# Reading an interface on dihydroneopterin aldolase, one variant at a time

The surface this binder covers is a mixed one: a nonpolar ridge rich in proline, with acidic side chains along its flanks, a pair of arginines at one end, and a strand edge carrying a histidine and a glutamate. The target is 7,8-dihydroneopterin aldolase, an enzyme of folate biosynthesis. The binder is a 91-residue helical minibinder that uses its first two helices to make contact.

Nothing here was measured: the structures are computed models, and every verdict on binding comes from a predicted interface score.

Target sequence: MSADRIRITGIEVHARHGVLEREKSRDQPFLIDLELGLDLSTAGNSDDLSDTVDYGALAMRAAEFASSRTFDLIERLAEGLAELVLENPSVETVSVTVHKPEAPIDLPFSDVAVTIERSR

Starting binder sequence: SQAARNLELAFRIKKVSMRISDQLQDAGREEAAKRLFRLQWSARQMLQNGAPRGRRQAKAASLREVLGEEAEHIEPEDIAELSRLLDELAA

Backbone model:
Amino acid sequence: MSADRIRITGIEVHARHGVLEREKSRDQPFLIDLELGLDLSTAGNSDDLSDTVDYGALAMRAAEFASSRTFDLIERLAEGLAELVLENPSVETVSVTVHKPEAPIDLPFSDVAVTIERSR
Amino acid sequence: SQAARNLELAFRIKKVSMRISDQLQDAGREEAAKRLFRLQWSARQMLQNGAPRGRRQAKAASLREVLGEEAEHIEPEDIAELSRLLDELAA
């Protein structure tokens, strides 16, 4: 198992994940962080795009997945994102963080986020 | 504590910004609502991380610019409330 990582942070998505009526009727922002564990030595030696994960395409796929669906729980969104990333056979592990900075909590807080880790 | 005051200020900025975002979305100003989110989120991170006054002043100015550009779509009382909070951010 490699210690190498690709990290994509701050993918901004506007969507309606949540259980409350207000959340279902209006967009709110979410931020997605992905950290992929994979062996990067082949791509590092070859300088060949086909030897790595196309992180641009992955970021766009993750944004599309998150914006085109509506889940009650950000845990469920995170799980779906992890499954999507692991469709790439070269990815050994994935860490998915979903931030919900406008979570409807009526007290001072900095952020609400869920982080999950999955491996193939 | 300063951390507690910053958290409270960040919370107030979030609440009024969410009301303004709703008004912008209702007015079809989707890109303005997204820009408002990016700026207010950045402002809240600055408060949490203790950003220097110059950075906070620049952020407050950017937020005031959005308020000015979108003023016809925002309730005057929400403009006034965020403006007061931006004075605190910039202090």

In the starting model, helix 1 of the binder lays Leu7 and Phe11 along the target's Asp106–Phe109 stretch. Lys15 pairs with target Asp106, while Asp22 and Asp26 face target Arg22 and Arg26. On helix 2, Phe37 and Trp41 cover target Pro29, Leu31 and Pro101, Arg38 pairs with target Glu12, and Arg44 and Gln48 reach target Ser110.

Each variant below is built on the parent sequence, meaning the best-predicted design so far. Substitutions carry forward only when the prediction improves.

## 1. p.Asp22Glu with p.Arg38Val

Asp22, on helix 1, forms a salt bridge with target Arg22 and sits against target Arg26, where its backbone also hydrogen-bonds. Arg38, on helix 2, lies along target Glu12 and forms a salt bridge with it. The first substitution keeps the negative charge on a longer side chain; the second replaces a positive charge with a small nonpolar group.

With p.Asp22Glu and p.Arg38Val, this binder is predicted to grip the target much worse. The model settles on no reliable pose, so there are no new contacts to read. A plausible factor is that valine cannot answer the charge of Glu12, but the pair doesn't separate the two effects. The parent sequence stays as it was.

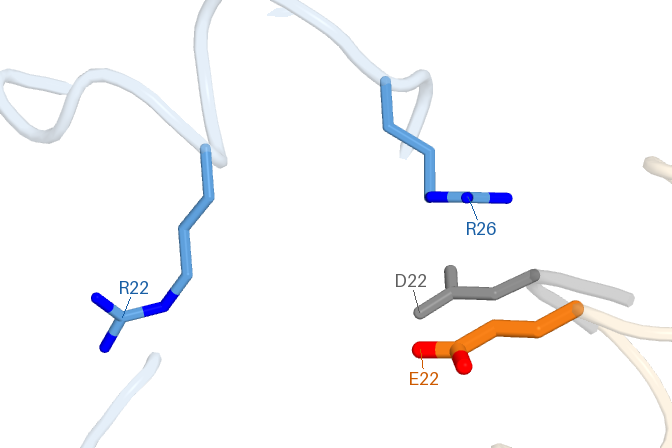
Close-up of p.Asp22Glu with target Arg22 and Arg26; the old side chain is gray, the new one orange and the target's residues blue. In every panel, a dashed line is a polar contact in that particular model; the description keeps to bonds found in a majority of the models.

## 2. p.Phe11Ile with p.Lys14Leu

Phe11 sits mid-helix 1 against target Asp106, Leu107 and Pro108. Lys14, one turn further on, only grazes the target around Pro101, Ala103, Ile105 and Phe109. Both substitutions bring in branched aliphatic side chains.

Quick pass on p.Phe11Ile with p.Lys14Leu: predicted to hurt binding badly. Ile11 now meets Pro108 and Phe109 but leaves Asp106 and Leu107, Leu14 rests on Phe109, and the binder's Leu7 loses its own contact with Phe109. Losing the broad, flat aromatic ring at position 11 probably matters, though Leu14 may share the blame. Neither substitution is kept.

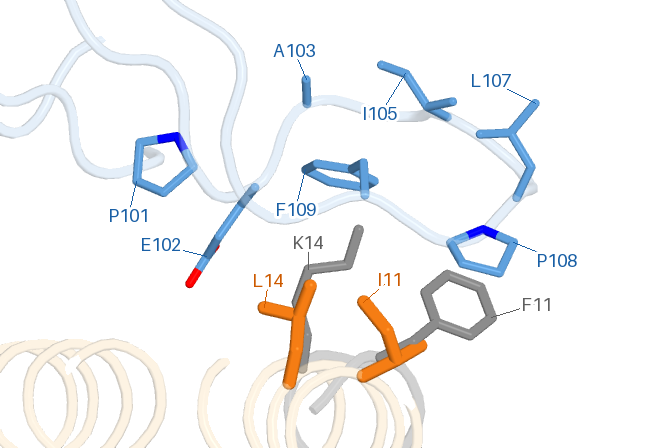
Close-up of p.Phe11Ile and p.Lys14Leu near target Pro101, Glu102, Ala103, Ile105, Leu107, Pro108 and Phe109.

## 3. p.Glu8Asp with p.Phe11Tyr

Glu8 is at the edge of helix 1, just brushing target Pro108. Phe11 is still the aromatic contact with Asp106, Leu107 and Pro108. This time the ring stays and gains a hydroxyl, while Glu8 is shortened by one carbon.

Were the binder to take on p.Glu8Asp and p.Phe11Tyr, the expected result would be no real change in binding. Tyr11 hydrogen-bonds to Asp106 and to the backbone of Leu107, and still covers Leu107 and Pro108. Asp8 has no lasting contact, and the backbone hydrogen bond from Asp22 to Arg26 disappears. The new polar contacts may simply be offset by what is lost. The parent sequence is unchanged.

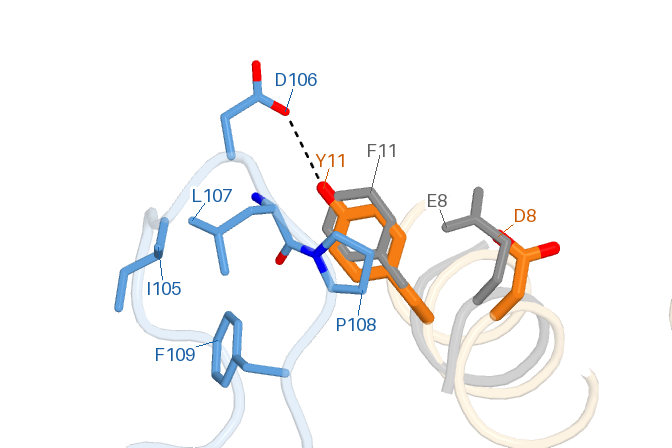
Close-up of p.Phe11Tyr and p.Glu8Asp near target Ile105, Asp106, Leu107, Pro108 and Phe109.

## 4. p.Phe11Trp with p.Met18Ala

Position 11 is tried with the largest aromatic side chain, replacing the Phe that covers Asp106, Leu107 and Pro108. Further along helix 1, Met18, which lies against target Glu102, is cut back to alanine.

With p.Phe11Trp and p.Met18Ala, this binder is predicted to grip the target better. Trp11 keeps all of Phe11's contacts and adds a hydrogen bond to the backbone of Leu107. Ala18 has only slight contact with Glu102, but Lys14 now lies against that residue; the Asp22 backbone hydrogen bond to Arg26 is lost. Tryptophan offers both a wide nonpolar face and a polar NH, which suits this stretch, though the gain belongs to the pair. Both substitutions join the parent sequence.

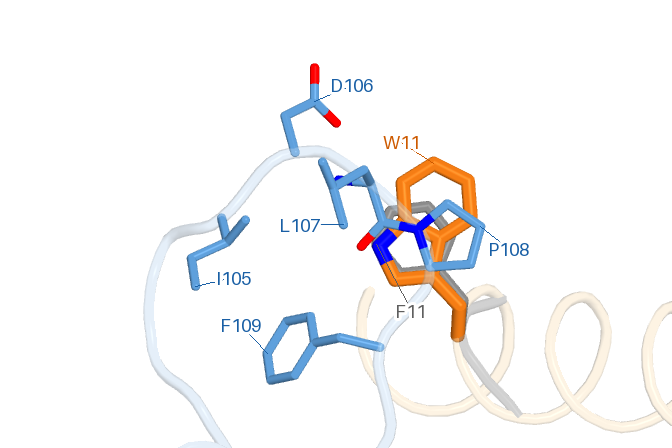
Close-up of p.Phe11Trp near target Ile105, Asp106, Leu107, Pro108 and Phe109.

## 5. p.Gln23Asn with p.Ser62Gly

Gln23 is on helix 1 and Ser62 on helix 3. Neither has a lasting contact with the target, so both substitutions fall outside the working interface.

Quick pass on p.Gln23Asn with p.Ser62Gly: predicted to be binding-neutral. Asn23 and Gly62 don't touch the target either. With no contact made or broken, a flat result is what one would expect. The parent sequence carries on without them.

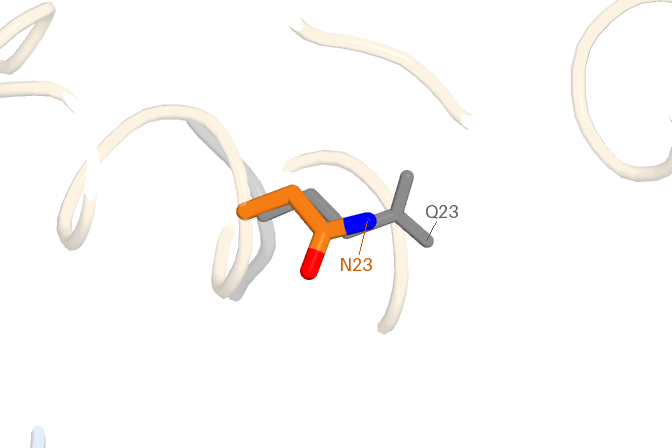
Close-up of p.Gln23Asn, with no target residue close enough to be drawn.

## 6. p.Gln25Tyr with p.Arg44Asn

Gln25, near the end of helix 1, hydrogen-bonds to the backbone of target Asp27. Arg44, on helix 2, does the same with the backbone of target Pro101 and Ser110. One position gains an aromatic ring; the other trades a long charged side chain for a short neutral amide.

Were the binder to take on p.Gln25Tyr and p.Arg44Asn, the expected result would be an improvement in binding. Tyr25 hydrogen-bonds to target His14 and rests against Asp27, while Asn44 still hydrogen-bonds to Ser110. Nearby, Leu7 reaches Ser110 and Lys14 hydrogen-bonds to the backbone of Pro101 and Phe109, although Gln40 loses its hydrogen bond to Glu102. Tyrosine's mix of ring and hydroxyl likely suits the His14 corner, but the two effects aren't separated. Both substitutions are carried forward.

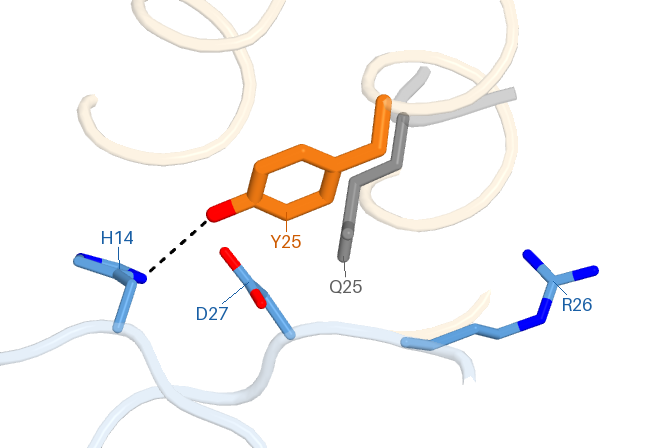
Close-up of p.Gln25Tyr near target His14, Arg26 and Asp27.

## 7. p.Arg38Asn with p.Asn44Trp

Arg38 still holds its salt bridge to target Glu12. Asn44, newly in the parent, hydrogen-bonds to target Ser110. The first substitution removes a charge, and the second puts a bulky ring where a small polar group sat.

With p.Arg38Asn and p.Asn44Trp, this binder is predicted to grip the target much worse. No dependable pose emerges, so the new side chains can't be assigned contacts. Loss of the charge pair with Glu12 and crowding by tryptophan are both reasonable suspects. The parent sequence keeps Arg38 and Asn44.

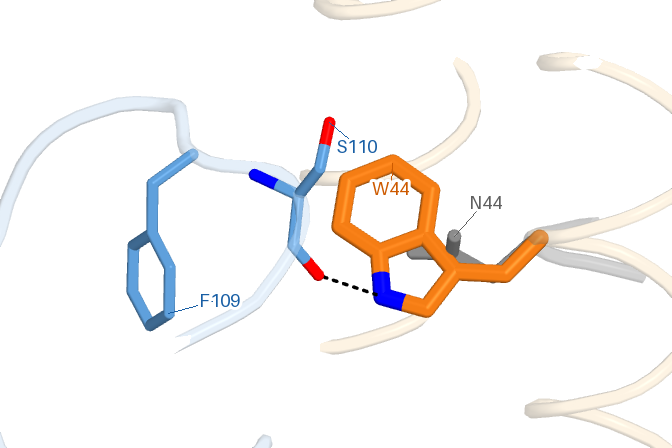
Close-up of p.Asn44Trp near target Phe109 and Ser110.

## 8. p.Asp26Val with p.Arg38Tyr

Asp26, at the end of helix 1, has no lasting contact in the current parent, though it lies in the region of target Arg26. Arg38 again starts from its salt bridge with target Glu12, and here it becomes a neutral aromatic.

Quick pass on p.Asp26Val with p.Arg38Tyr: predicted to hurt binding badly. The model again fails to place the binder with any certainty. Tyrosine has bulk and a hydroxyl but no positive charge to set against Glu12, which may be the problem; the lost negative charge at position 26 could add to it. Neither change is kept.

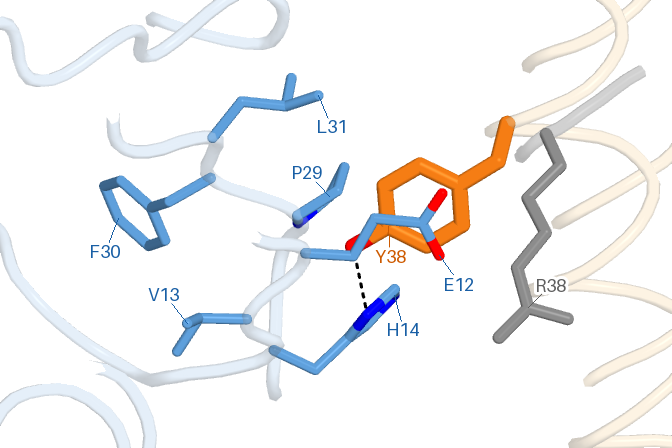
Close-up of p.Arg38Tyr near target Glu12, Val13, His14, Pro29, Phe30 and Leu31.

## 9. p.Lys14Asn with p.Arg38Ile

Lys14 is now a busy residue: it hydrogen-bonds to the backbone of target Pro101, Phe109 and Ser110 and lies along Glu102. Arg38 pairs with target Glu12. One substitution shortens the side chain; the other makes it nonpolar.

Were the binder to take on p.Lys14Asn and p.Arg38Ile, the expected result would be a large loss of binding. There is no trustworthy pose to inspect. Both substitutions remove a positive charge that sits beside a target glutamate, which is probably costly on this acidic flank. The parent sequence stands.

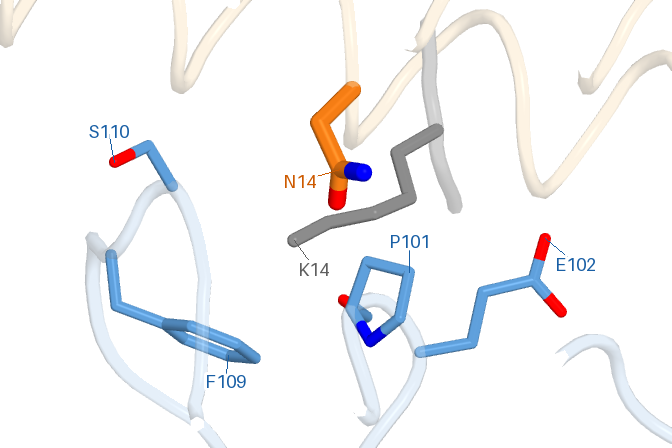
Close-up of p.Lys14Asn near target Pro101, Glu102, Phe109 and Ser110.

## 10. p.Ala18Val with p.Phe37Pro

Ala18 has slight contact with target Glu102. Phe37, in the middle of helix 2, is a central nonpolar contact, lying against target Glu12, His14, Pro29, Leu31 and Pro101.

With p.Ala18Val and p.Phe37Pro, this binder is predicted to grip the target much worse. Pro37 is left with a faint touch on Glu102, and Val18 with equally faint ones on Arg22 and Glu102. Arg38 and Tyr25 pick up contacts with His14 and Arg26, but Leu7 loses Pro108, Lys14 its hydrogen bond to Ser110, and Asp22 its contact with Arg26. Proline disrupts helices and lacks the aromatic ring, so it is the likelier cause. Neither change is carried on.

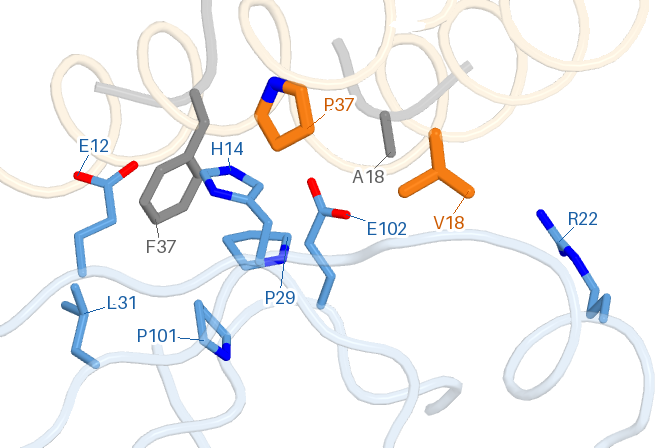
Close-up of p.Phe37Pro and p.Ala18Val near target Glu12, His14, Arg22, Pro29, Leu31, Pro101 and Glu102.

## 11. p.Lys14Glu with p.Gln45Phe

Lys14 keeps its backbone hydrogen bonds to Pro101, Phe109 and Ser110 and its contact with Glu102. Gln45, on helix 2, merely skims target Ser110. The substitutions reverse a charge and introduce a large nonpolar ring.

Quick pass on p.Lys14Glu with p.Gln45Phe: predicted to hurt binding badly. The binder has no well-defined place on the target in this model. A glutamate at position 14 would face target Glu102, and like charges repel, which is a fair guess at part of the loss. Phe45's share is unknown. The parent sequence is retained.

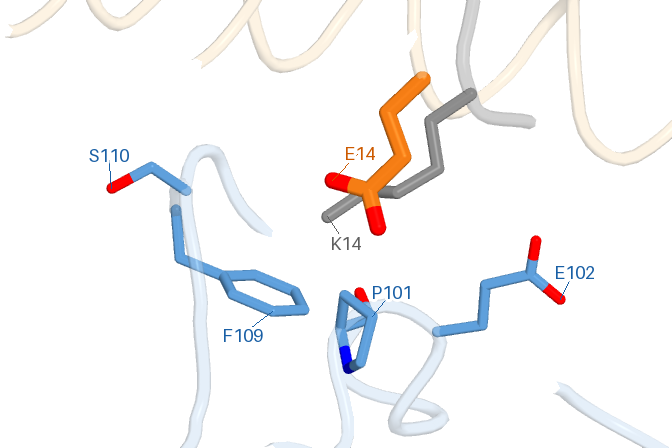
Close-up of p.Lys14Glu near target Pro101, Glu102, Phe109 and Ser110.

## 12. p.Lys14Asn with p.Asp22Gln

Lys14 starts from the same contacts as before. Asp22 sits against target Arg26 and forms a salt bridge with it; glutamine would keep the polarity but drop the charge.

Were the binder to take on p.Lys14Asn and p.Asp22Gln, the expected result would be a large loss of binding. Asn14 is reduced to faint touches on Pro101 and Glu102, while Gln22 still hydrogen-bonds to Arg26 and rests against it. Trp11, Lys15 and Ala18 gain contacts with Phe109, Asp106 and Glu102, and Asn44 loses Ser110. The short reach of asparagine fits the lost contacts, though the missing charge at position 22 may also count. Lys14 and Asp22 stay.

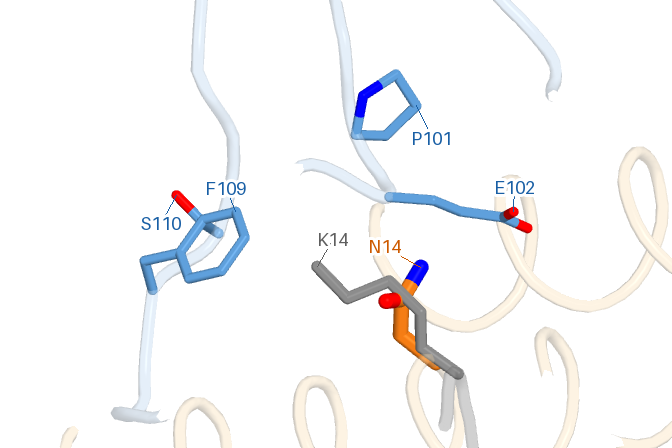
Close-up of p.Lys14Asn near target Pro101, Glu102, Phe109 and Ser110.

## 13. p.Lys34Asn with p.Phe37Val

Lys34, early in helix 2, lies against target His14. Phe37 fills the nonpolar patch formed by Pro29, Leu31 and Pro101, with Glu12 and His14 alongside. Both side chains get smaller.

With p.Lys34Asn and p.Phe37Val, this binder is predicted to grip the target much worse. The model offers no pose worth interpreting. Valine is nonpolar like phenylalanine but much smaller, so it probably leaves the patch underfilled; Asn34's part is unresolved. The parent sequence is unchanged.

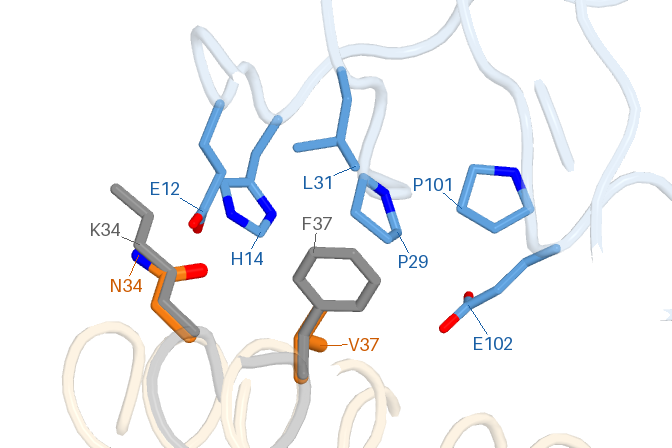
Close-up of p.Phe37Val and p.Lys34Asn laid onto the earlier design's pose, near target Glu12, His14, Pro29, Leu31, Pro101 and Glu102.

## 14. p.Trp11Ile with p.Asp26Trp

Trp11 covers target Leu107 and Pro108 and hydrogen-bonds to the backbone of Leu107. Asp26 has no lasting contact. The variant effectively removes an aromatic ring at one position and adds one at the other.

Quick pass on p.Trp11Ile with p.Asp26Trp: predicted to hurt binding badly. Ile11 shifts to Pro108, Phe109 and Ser110, and Trp26 lies against Arg26. Lys14, Ala18 and Tyr25 gain some contact, but Leu7 loses Pro108, Phe109 and Ser110 altogether. Isoleucine can't supply the hydrogen bond or the flat ring, a likely reason for the drop. Trp11 and Asp26 remain.

## 15. p.Lys14Trp with p.Arg38Tyr

Lys14 again begins with its backbone hydrogen bonds and its contact with Glu102, and Arg38 with its salt bridge to Glu12. Both positive charges give way to aromatic rings.

Were the binder to take on p.Lys14Trp and p.Arg38Tyr, the expected result would be a large loss of binding. No pose can be relied on. Giving up two positive charges next to target glutamates is a plausible cause, and tryptophan's bulk may be another. The parent sequence holds.

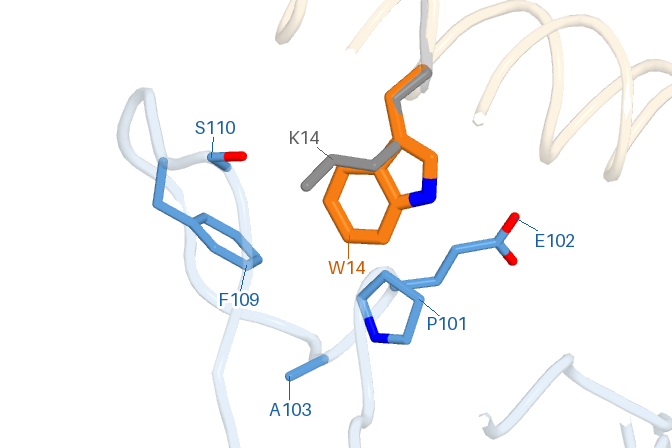
Close-up of p.Lys14Trp laid onto the earlier design's pose, near target Pro101, Glu102, Ala103, Phe109 and Ser110.

## 16. p.Leu7Tyr with p.Phe37Asn

Leu7, near the start of helix 1, nestles against target Pro108, Phe109 and Ser110. Phe37 is the main nonpolar contact of helix 2. The substitutions enlarge the first side chain and make the second small and polar.

With p.Leu7Tyr and p.Phe37Asn, this binder is predicted to grip the target much worse. The binding mode is left undefined. Asparagine is a poor match for a patch built from Pro29, Leu31 and Pro101, which probably accounts for some of the loss; Tyr7 can't be judged separately. Neither is kept.

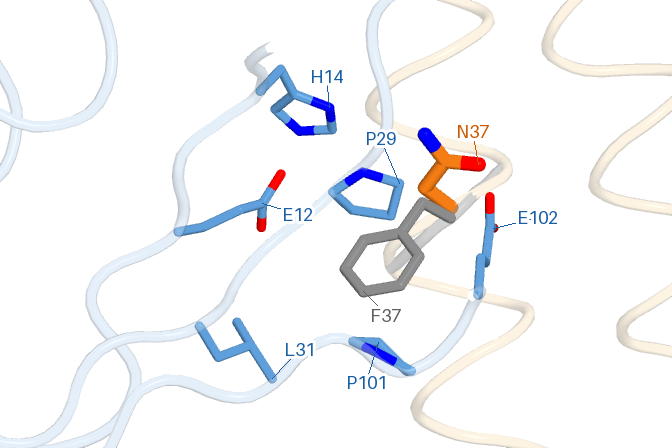
Close-up of p.Phe37Asn laid onto the earlier design's pose, near target Glu12, His14, Pro29, Leu31, Pro101 and Glu102.

## 17. p.Leu7Arg with p.Asn44Ser

Leu7 starts from its contacts with Pro108, Phe109 and Ser110, and Asn44 from its hydrogen bond to Ser110. Here the leucine becomes a long charged side chain and the asparagine a shorter hydroxyl.

Quick pass on p.Leu7Arg with p.Asn44Ser: predicted to hurt binding badly. Arg7 has only a glancing contact with Ser110, and Ser44 has no lasting contact at all. A charged group is a poor substitute for leucine against proline and phenylalanine, and serine is probably too short to reach. The parent sequence keeps Leu7 and Asn44.

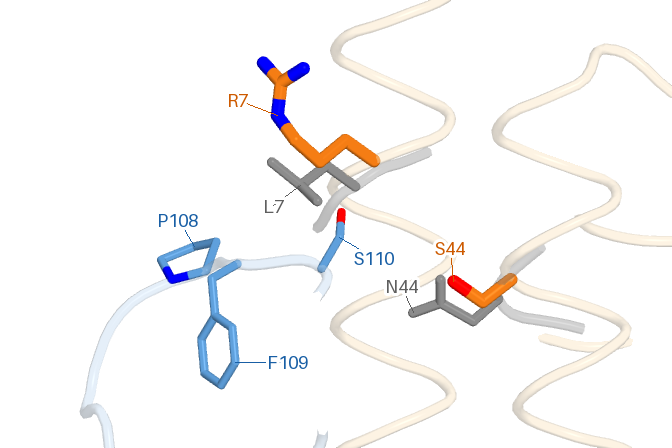
Close-up of p.Leu7Arg and p.Asn44Ser near target Pro108, Phe109 and Ser110.

## 18. p.Lys14Met with p.Gln48Met

Lys14 still hydrogen-bonds to the backbone of Pro101, Phe109 and Ser110 and lies along Glu102. Gln48, toward the end of helix 2, has slight contact with target Ser110. Both become methionine, which is long, flexible and nonpolar.

Were the binder to take on p.Lys14Met and p.Gln48Met, the expected result would be an improvement in binding. Met14 gives up the hydrogen bonds but lies against Glu102 and Phe109, and Met48 rests on Ser110. Trp11 also reaches Phe109, Lys15 regains its salt bridge with Asp106, and Asn44 adds a hydrogen bond to the backbone of Ser110. Methionine's nonpolar length probably suits Phe109, though credit is shared. Both substitutions enter the parent sequence.

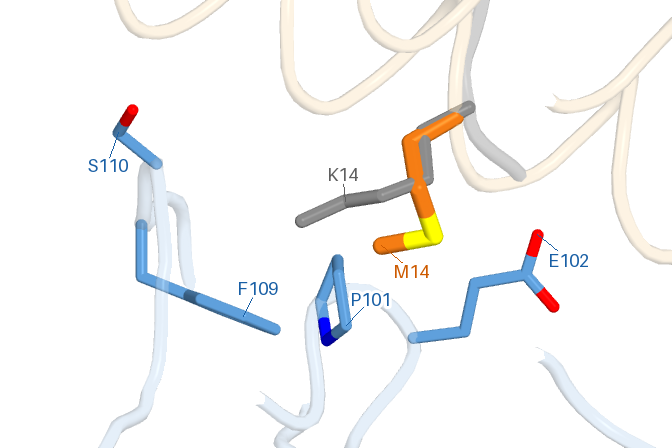
Close-up of p.Lys14Met near target Pro101, Glu102, Phe109 and Ser110.

## 19. p.Glu8Lys with p.Arg38Met

Glu8 just brushes target Pro108. Arg38 forms its salt bridge with target Glu12. The first substitution reverses a charge at the rim, and the second keeps a long side chain without the charge.

With p.Glu8Lys and p.Arg38Met, this binder is predicted to grip the target much worse. Lys8 has the same faint touch on Pro108, and Met38 still lies against Glu12 but without a salt bridge. Trp11 and Lys15 both lose Asp106. The missing charge at position 38 is the clearest local loss, although Lys8 may contribute. Neither substitution is adopted.

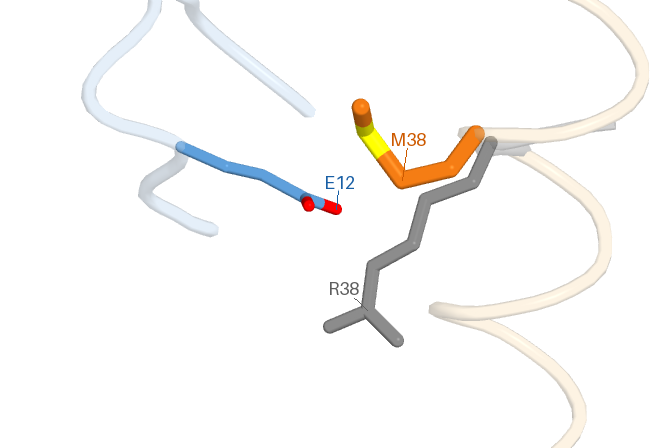
Close-up of p.Arg38Met near target Glu12.

## The best-predicted design

The best design is the parent sequence from variant 18, carrying p.Phe11Trp, p.Lys14Met, p.Met18Ala, p.Gln25Tyr, p.Arg44Asn and p.Gln48Met. It is predicted to bind far better than the start, with a confident modelled interface.

Final binder sequence: SQAARNLELAWRIMKVSARISDQLYDAGREEAAKRLFRLQWSANQMLMNGAPRGRRQAKAASLREVLGEEAEHIEPEDIAELSRLLDELAA

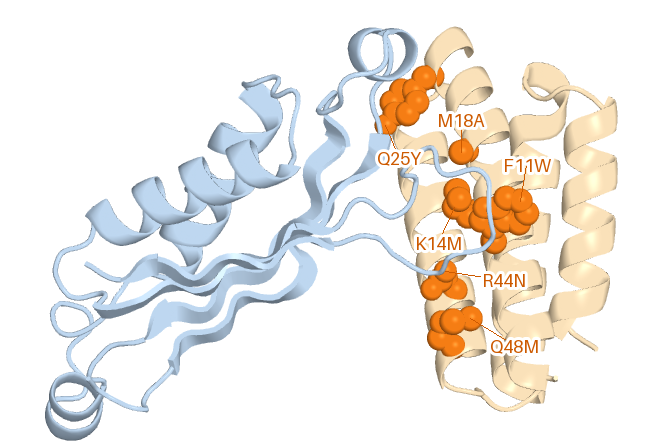
The whole final complex, with the target pale blue, the binder pale orange and the side chains that differ from the start as orange spheres.

## What this target wants from a binder

The predictions favor a large aromatic at position 11, against target Asp106–Phe109. Trp appears in an improved pair and Tyr in a neutral one, while both pairs with Ile fall sharply. Leu7 beside it is best left nonpolar and modest in size, since the pairs containing Tyr or Arg there do badly.

On helix 2, they favor Phe37 over the proline–leucine patch; Pro, Val and Asn all appear in failed pairs. They also favor Arg38 opposite target Glu12. Every variant that replaces it, whether with a nonpolar, polar or aromatic residue, is predicted to be much worse. Each carries a second substitution, so the case is strong but not isolated.

Position 14 seems to want a long, flexible side chain. Lys works and Met does better alongside Met48, whereas Asn, Glu, Trp and Leu all sit in losing pairs. Near target Ser110, a compact amide at position 44 looks suitable, and Trp or Ser there looks risky. Tyr25 is a promising partner for target His14, with its credit shared with Asn44.

Facing target Arg22 and Arg26, keeping Asp22 and Asp26 is the safer choice, though their replacements were never tested alone. Glu30 sits near target Asp27, a like-charge pairing that no variant here examines. Overall, the predictions favor nonpolar and aromatic side chains over the proline-rich ridge and positive charge opposite Glu12 and Asp106, and they advise against shrinking the central contacts or putting a proline in the middle of a binding helix.